Target: MTMTLPDSKGQPQKLSQWQGKFLVVNFWATWCAPCVQEMPELSALQNELAAKNIQLLGLGIDSPGNIAEFAEKYKITYPLFAAGMEGTELSRQLGNQAGGLPFTVLIAPDGSLVKSYLGRLKMDELRADITKLTM

Starting binder: QVQLQESGGGLVQPGGSLRLSCTASESISTMGTMGWYRQISGKERELVARILIFFSDIDYSDSVKGRFTITRDNTKNTVYLQMNSLKRGDTAVYYCNAAASINYRREDIWGQGTQVTVSS

Predicted structure:
Amino acid sequence: MTMTLPDSKGQPQKLSQWQGKFLVVNFWATWCAPCVQEMPELSALQNELAAKNIQLLGLGIDSPGNIAEFAEKYKITYPLFAAGMEGTELSRQLGNQAGGLPFTVLIAPDGSLVKSYLGRLKMDELRADITKLTM
Amino acid sequence: QVQLQESGGGLVQPGGSLRLSCTASESISTMGTMGWYRQISGKERELVARILIFFSDIDYSDSVKGRFTITRDNTKNTVYLQMNSLKRGDTAVYYCNAAASINYRREDIWGQGTQVTVSS
Repeated sequence: MTMTLPDSKGQPQKLSQWQGKFLVVNFWATWCAPCVQEMPELSALQNELAAKNIQLLGLGIDSPGNIAEFAEKYKITYPLFAAGMEGTELSRQLGNQAGGLPFTVLIAPDGSLVKSYLGRLKMDELRADITKLTM
Repeated sequence: QVQLQESGGGLVQPGGSLRLSCTASESISTMGTMGWYRQISGKERELVARILIFFSDIDYSDSVKGRFTITRDNTKNTVYLQMNSLKRGDTAVYYCNAAASINYRREDIWGQGTQVTVSS
């Protein structure tokens, strides 16, 4: 079964539409303070990364309405999805045993998980890691 | 060090069924892909079926579509290949494969293989 999640408008979206790109997948919630603090920085990073065939995706442990409101308020430029309970389980399967947020994974174009981060991202570290993994 | 253990091969008549299992020594949820390849005598290994773990998408080779089904059980770190309507041309050694990222390098991990023989 192909992974499908509602976007901020509630419309089901297949995540495989981004297959073949290097993905930065961020698990977050609007009630998660370090998540919301880093997401404007991630939105700015997406603008930088777009020329490199790199795509950020935000999987929110939240309702579509809360996610849509957040995206409008903070002008988030990358796709956001309402992942709910399925997103919590997916993050645990990807190595987030405690279920903590934020949790970020890097997915190579072939679908391999190549790195994960638990907690607030350090953008210089993330940028350096992406550069190394995409050379 | 991740290890893959296959089981379930054997001798079966044309039209019969077999189920292969592949159990990983670590969680399969972080693998990029897991799946099955086969080596028919005198030929190179070829893809049979593969799951892209993050996306849950499945690739089947054309020769097995509609007859073989790949599934997984993350709680048992196991991938299964249900092989129905077996033909003599399916006779091969079947290898489990996982692609994983180790030290920022993509590594292919292979099982030892299990023989499937389709003969009347």

The target is a TlpA disulfide reductase family protein from Oxalobacteraceae, and the binder is a nanobody. Residues are numbered sequentially along each chain, not by an antibody scheme. Every structure and every binding effect described here is a computer prediction, not a laboratory measurement.

The site on the target is largely greasy. Helix residues L15, W18, L90, L94 and L133 and strand residues L23, V25, I107 and V114 supply apolar surface. Polar and charged groups sit among them: Q19, Q93, D110, D129 and K132.

In the starting model, CDR2 of the binder leads with two phenylalanines. F54 rests on the target's I107, while F55 covers L15, S16, Q19 and L23 and pairs backbone to backbone with M3. In CDR1, S29 hydrogen-bonds to the backbone of Q93 and T30 touches L113. The framework residue N74 hydrogen-bonds to Q93, and Y104 in CDR3 reaches L133.

### Step 1: T30Y

Problem: Position 30 of the binder lies in CDR1 and holds a small threonine. Does a large aromatic tyrosine serve better there?

Solution: T30Y is predicted to destabilize the complex, so the best design so far keeps T30. The threonine rests against the target's L113. The tyrosine has no reliably modelled position, so its contacts cannot be read. Its much greater bulk may simply be hard to fit.

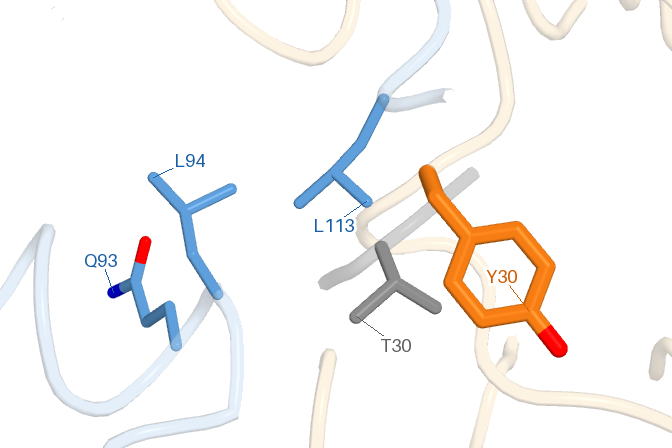
Close-up of T30Y, with the old side chain in gray, the new one in orange and the target's Q93, L94 and L113 in blue. Dashes in these pictures mark polar contacts in a single prediction; a bond that most other predictions lack is treated as absent in the text.

### Step 2: S29L

Problem: Next door in CDR1, S29 is small and polar. What happens when a greasy leucine takes its place?

Solution: The replacement is computed to be unfavorable, and S29 stays. The serine side chain hydrogen-bonds to the backbone of the target's Q93 and also touches that residue. Leucine's placement is uncertain, but it has no polar group with which to renew the hydrogen bond, a likely part of the cost.

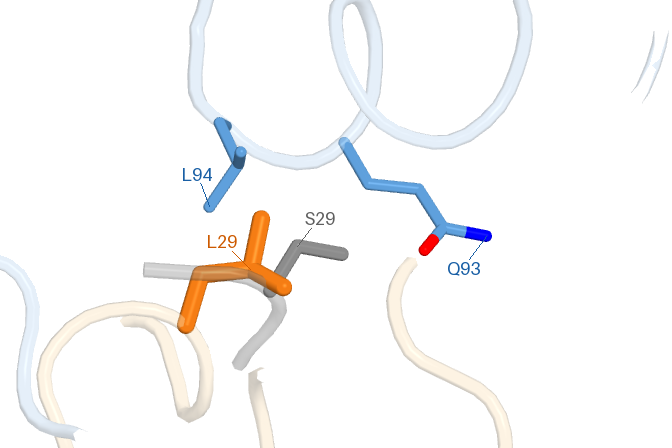
Close-up of S29L beside the target's Q93 and L94.

### Step 3: Y104F

Problem: Y104 sits in CDR3. Phenylalanine has the same ring without the hydroxyl. Does losing that one polar group matter?

Solution: Y104F is predicted to stabilize the complex by a large margin, and F104 is carried forward. The tyrosine touches only the target's L133; the phenylalanine also reaches V114, K115, D129 and K132. A plausible reason is that the bare ring suits the apolar part of this pocket better. The gain comes even though S29 loses its hydrogen bond to Q93.

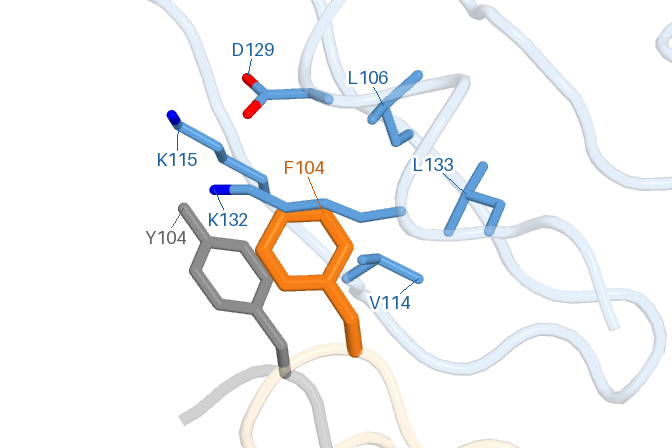
Close-up of Y104F with the target's L106, V114, K115, D129, K132 and L133.

### Step 4: L52Q

Problem: L52 is an apolar residue in CDR2. Can a polar glutamine of similar length replace it?

Solution: No: L52Q is predicted to destabilize the complex strongly, and L52 remains. The leucine lies against the target's Q19. Glutamine could in principle hydrogen-bond there, but the model gives it no dependable position. The loss of apolar surface is a reasonable suspect.

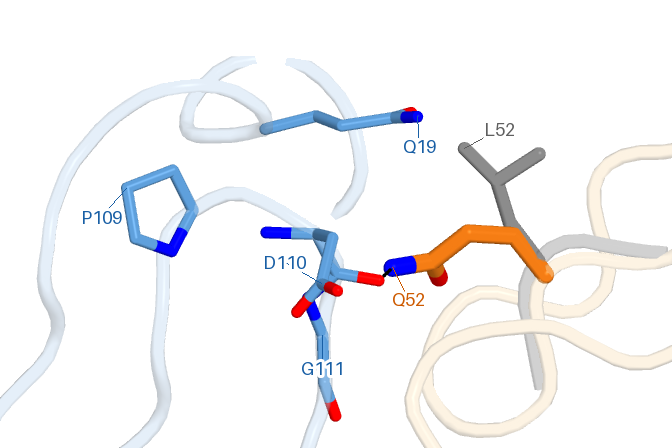
Close-up of L52Q with the target's Q19, P109, D110 and G111.

### Step 5: F104W

Problem: Position 104 now carries phenylalanine. Would the larger double ring of tryptophan do more?

Solution: F104W is computed to be neither favorable nor unfavorable, so F104 is retained. Tryptophan keeps all five of phenylalanine's target contacts, V114, K115, D129, K132 and L133, and adds L106. Elsewhere, the backbone of F55 and the residue D57 gain hydrogen bonds to the target's T2. These additions bring no predicted benefit, and the contacts do not explain why.

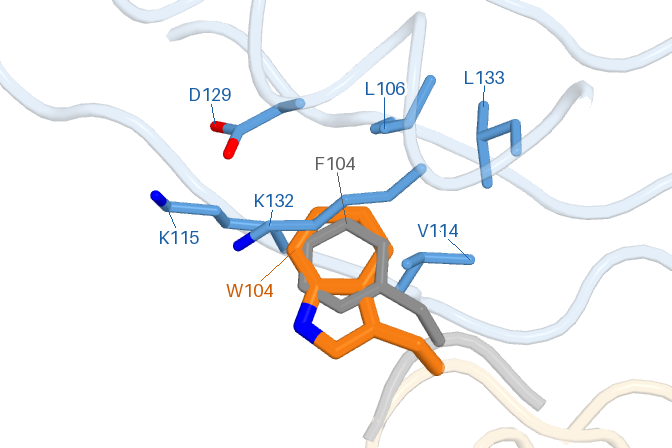
Close-up of F104W with the target's L106, V114, K115, D129, K132 and L133.

### Step 6: L52W + R106E

Problem: Two replacements arrive together. L52W puts a large aromatic in CDR2, and R106E reverses a charge in CDR3. How does the pair fare?

Solution: Together they are predicted to stabilize the complex, and both are carried forward. W52 keeps L52's contact with the target's Q19 and adds D110. R106 gives up a salt bridge with D110; E106 instead hydrogen-bonds to that residue's backbone and touches A108, though its negative charge lies close to D110's own. The wider aromatic surface may help, but the two effects cannot be separated here.

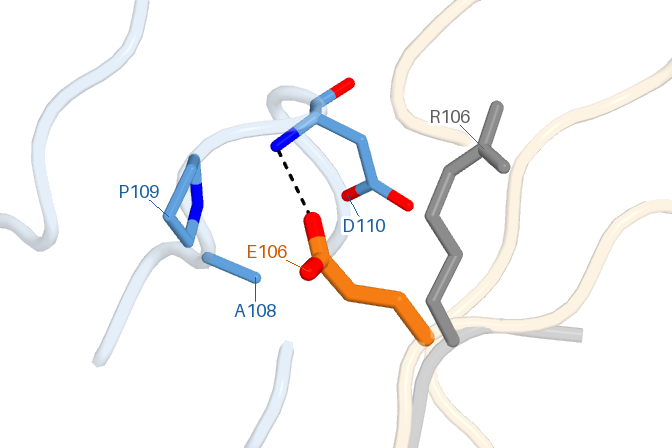
Close-up of R106E, one of the two replacements, with the target's A108, P109 and D110.

### Step 7: S29T + T33V

Problem: Both replacements fall in CDR1 and are modest in size. S29T keeps a hydroxyl; T33V removes one. Does the loop tolerate them?

Solution: The pair is computed to be strongly unfavorable, and neither is kept. S29 touches the target's Q93, while T33 only grazes D110. Neither new side chain is placed with confidence, so the contacts do not say which replacement does the harm.

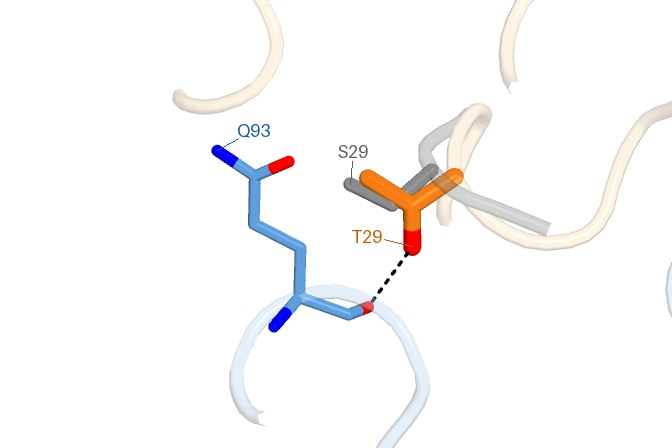
Close-up of S29T, one of the two replacements, beside the target's Q93.

### Step 8: S29L + A100Q

Problem: Leucine returns at position 29, now joined by A100Q, which puts a longer polar side chain in CDR3. Does the new setting change the result?

Solution: This pair is predicted to destabilize the complex strongly, so S29 and A100 stay. S29 lies on the target's Q93, and A100 makes only slight contact with D110 and S112. Both new side chains lack a trustworthy position. S29L is also unfavorable alone in the earlier background, so it may contribute, but A100Q's share is unknown.

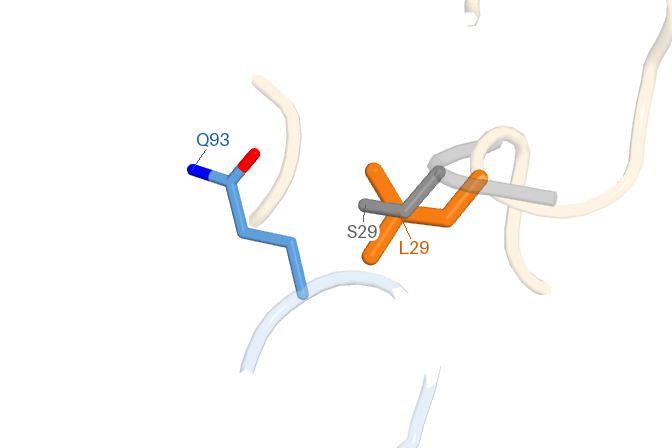
Close-up of S29L, one of the two replacements, beside the target's Q93.

### Step 9: G32F

Problem: G32 in CDR1 has no side chain at all. Is there room to add a phenylalanine ring?

Solution: Apparently not: G32F is computed to be highly unfavorable, and the glycine is kept. G32 lies lightly along the target's D110, G111 and S112. The phenylalanine has no reliable modelled position, and crowding by its bulk is the simplest inference.

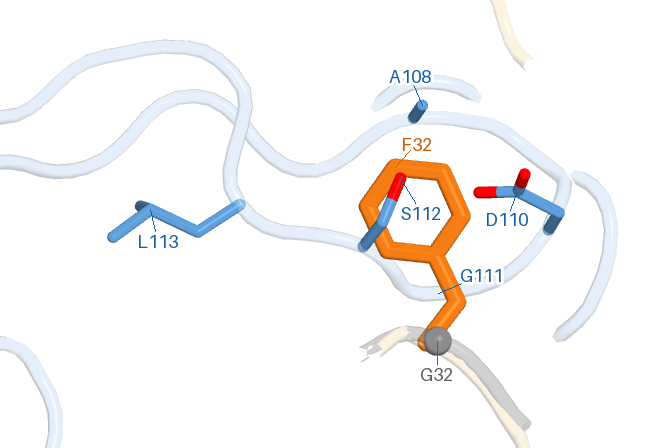
Close-up of G32F, laid onto the earlier design's pose, with the target's A108, D110, G111, S112 and L113.

### Step 10: S56A

Problem: S56 is a small polar residue in CDR2. Does the complex need its hydroxyl?

Solution: S56A leaves predicted stability essentially unchanged, and the best design so far keeps S56. Both residues touch the target's T2, and A56 adds a backbone-to-backbone hydrogen bond with it. The serine hydroxyl has no hydrogen bond to the target in the model, which may be why removing it costs little.

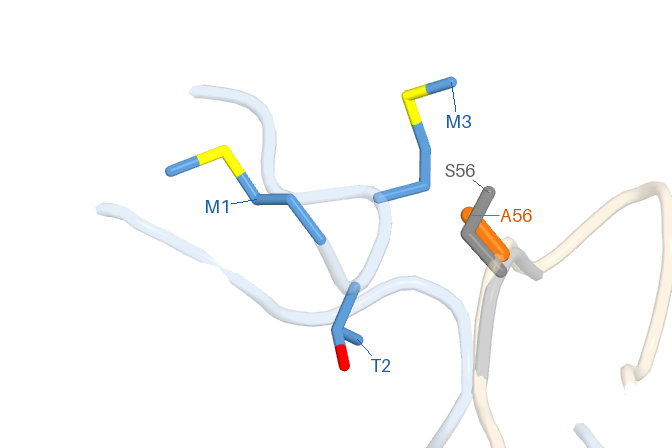
Close-up of S56A with the target's M1, T2 and M3.

### Step 11: W52R

Problem: W52 in CDR2 lies near the acidic D110 of the target. Would a positively charged arginine be a better partner?

Solution: W52R is predicted to destabilize the complex by a large margin, so W52 stays. Arginine still touches the target's Q19 and gains a hydrogen bond to it, yet loses the contact with D110 and forms no salt bridge there. Contacts from F54 to V25, A99 to D110 and S101 to S112 vanish too. The likely lesson is that one hydrogen bond does not repay the lost aromatic surface.

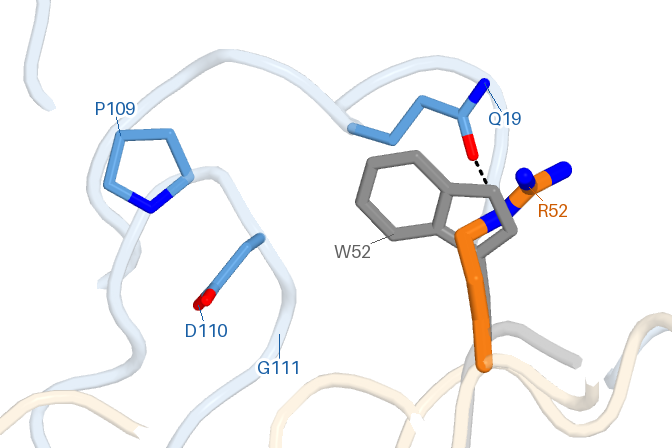
Close-up of W52R with the target's Q19, P109, D110 and G111.

### Step 12: F104Y + E106P

Problem: In CDR3, F104Y restores the starting tyrosine, while E106P swaps a charged side chain for a rigid, uncharged one. Can the loop absorb both?

Solution: The combination is computed to be strongly unfavorable, and neither is adopted. F104 covers the target's V114, K115, D129, K132 and L133, and E106 hydrogen-bonds to the backbone of D110. Neither replacement has a confident position. Proline cannot supply E106's side-chain hydrogen bond, but the pair does not reveal how the damage divides.

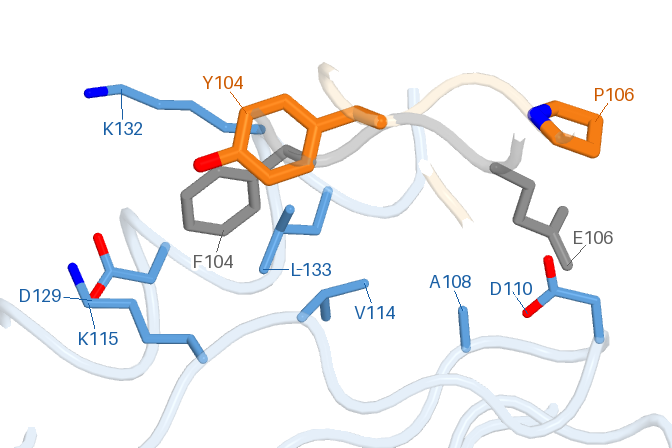
Close-up of F104Y and E106P with the target's A108, D110, V114, K115, D129, K132 and L133.

### Step 13: A99R

Problem: A99 is a small apolar residue in CDR3, near the target's D110. What does a long, positively charged arginine do there?

Solution: A99R is predicted to stabilize the complex, and R99 is carried forward. Alanine only touches D110; arginine keeps that contact and adds a salt bridge. Pairing opposite charges is the natural explanation. The gain holds although F54 loses its contact with V25 and F104 its contact with K115.

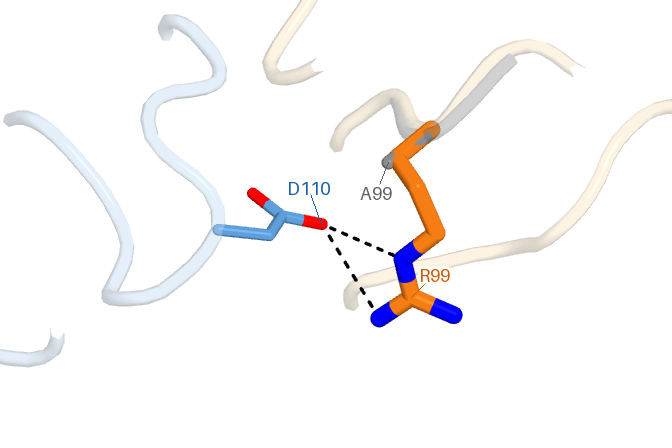
Close-up of A99R with the target's D110.

### Step 14: M31L

Problem: M31 in CDR1 is apolar, and so is leucine. Does the change of shape matter?

Solution: M31L makes no real difference to predicted stability, and M31 remains. Either side chain only brushes the target's G111 and S112, so little is at stake. A new contact between E106 and P109 brings no visible benefit.

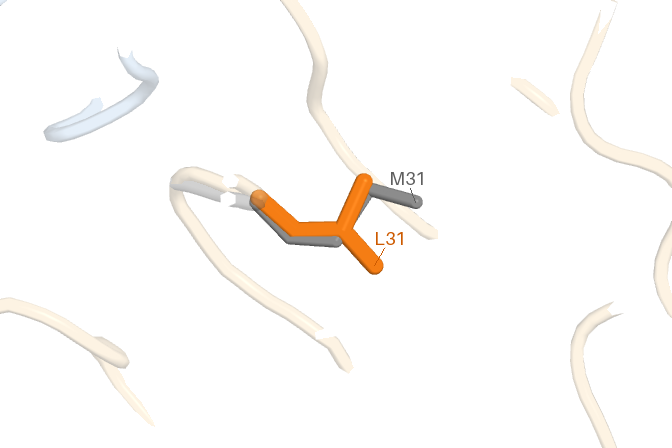
Close-up of M31L, where no target residue is close enough to be drawn.

### Step 15: F104Y

Problem: The tyrosine now returns to position 104 by itself. Does the hydroxyl matter in the present design?

Solution: It does: F104Y is predicted to be strongly destabilizing, and F104 stays. Phenylalanine touches the target's V114, D129, K132 and L133, but tyrosine keeps only V114 and L133. New contacts from F54 to V25 and D57 to S16 do not compensate. As before, the added polar group seems poorly suited to this pocket.

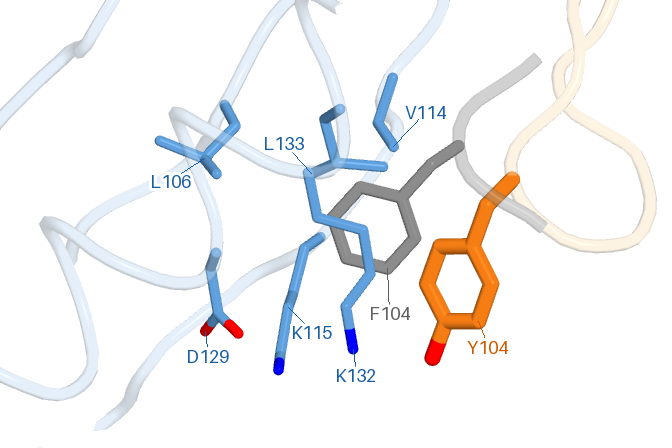
Close-up of F104Y with the target's L106, V114, K115, D129, K132 and L133.

### What this target wants from a binder

The best design overall carries Y104F + L52W + R106E + A99R, and is predicted to be far more stable in complex than the starting design.

Final binder: QVQLQESGGGLVQPGGSLRLSCTASESISTMGTMGWYRQISGKERELVARIWIFFSDIDYSDSVKGRFTITRDNTKNTVYLQMNSLKRGDTAVYYCNARASINFREEDIWGQGTQVTVSS

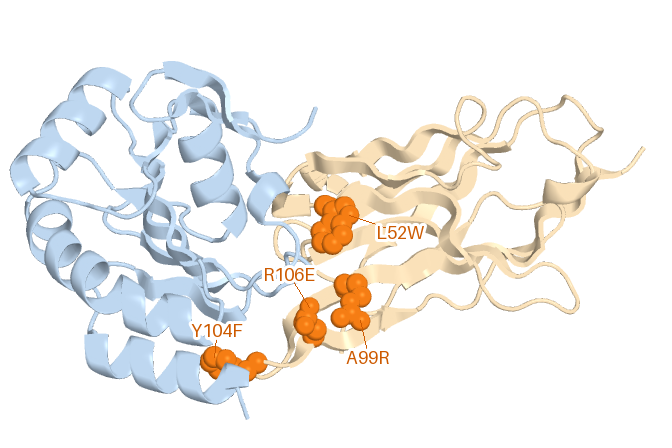
The whole final complex, with the target in pale blue, the binder in pale orange and the side chains that differ from the start as orange spheres.

The predictions favor an aromatic side chain without a hydroxyl at binder position 104, against the target's V114, D129, K132 and L133. Phenylalanine and tryptophan score alike; tyrosine is much worse.

At position 52, they favor apolar surface over Q19 and D110. Glutamine is poor in place of leucine, and arginine is poor in place of tryptophan. Tryptophan's advantage over leucine is less certain, because it arrives together with R106E.

Near D110, a positive charge at position 99 is favored, and that replacement is tested alone. E106 is harder to judge: its hydrogen bond looks useful, but its charge sits close to D110's, and it is never tested by itself.

In CDR1, the predictions favor keeping S29, T30 and G32 small and avoiding leucine, tyrosine and phenylalanine there, respectively. Positions 31 and 56 tolerate the modest replacements tried. F54 and F55 cover much of the greasy surface in the final model, with F55 also pairing with M3, but neither is varied, so their importance is inferred from contacts alone.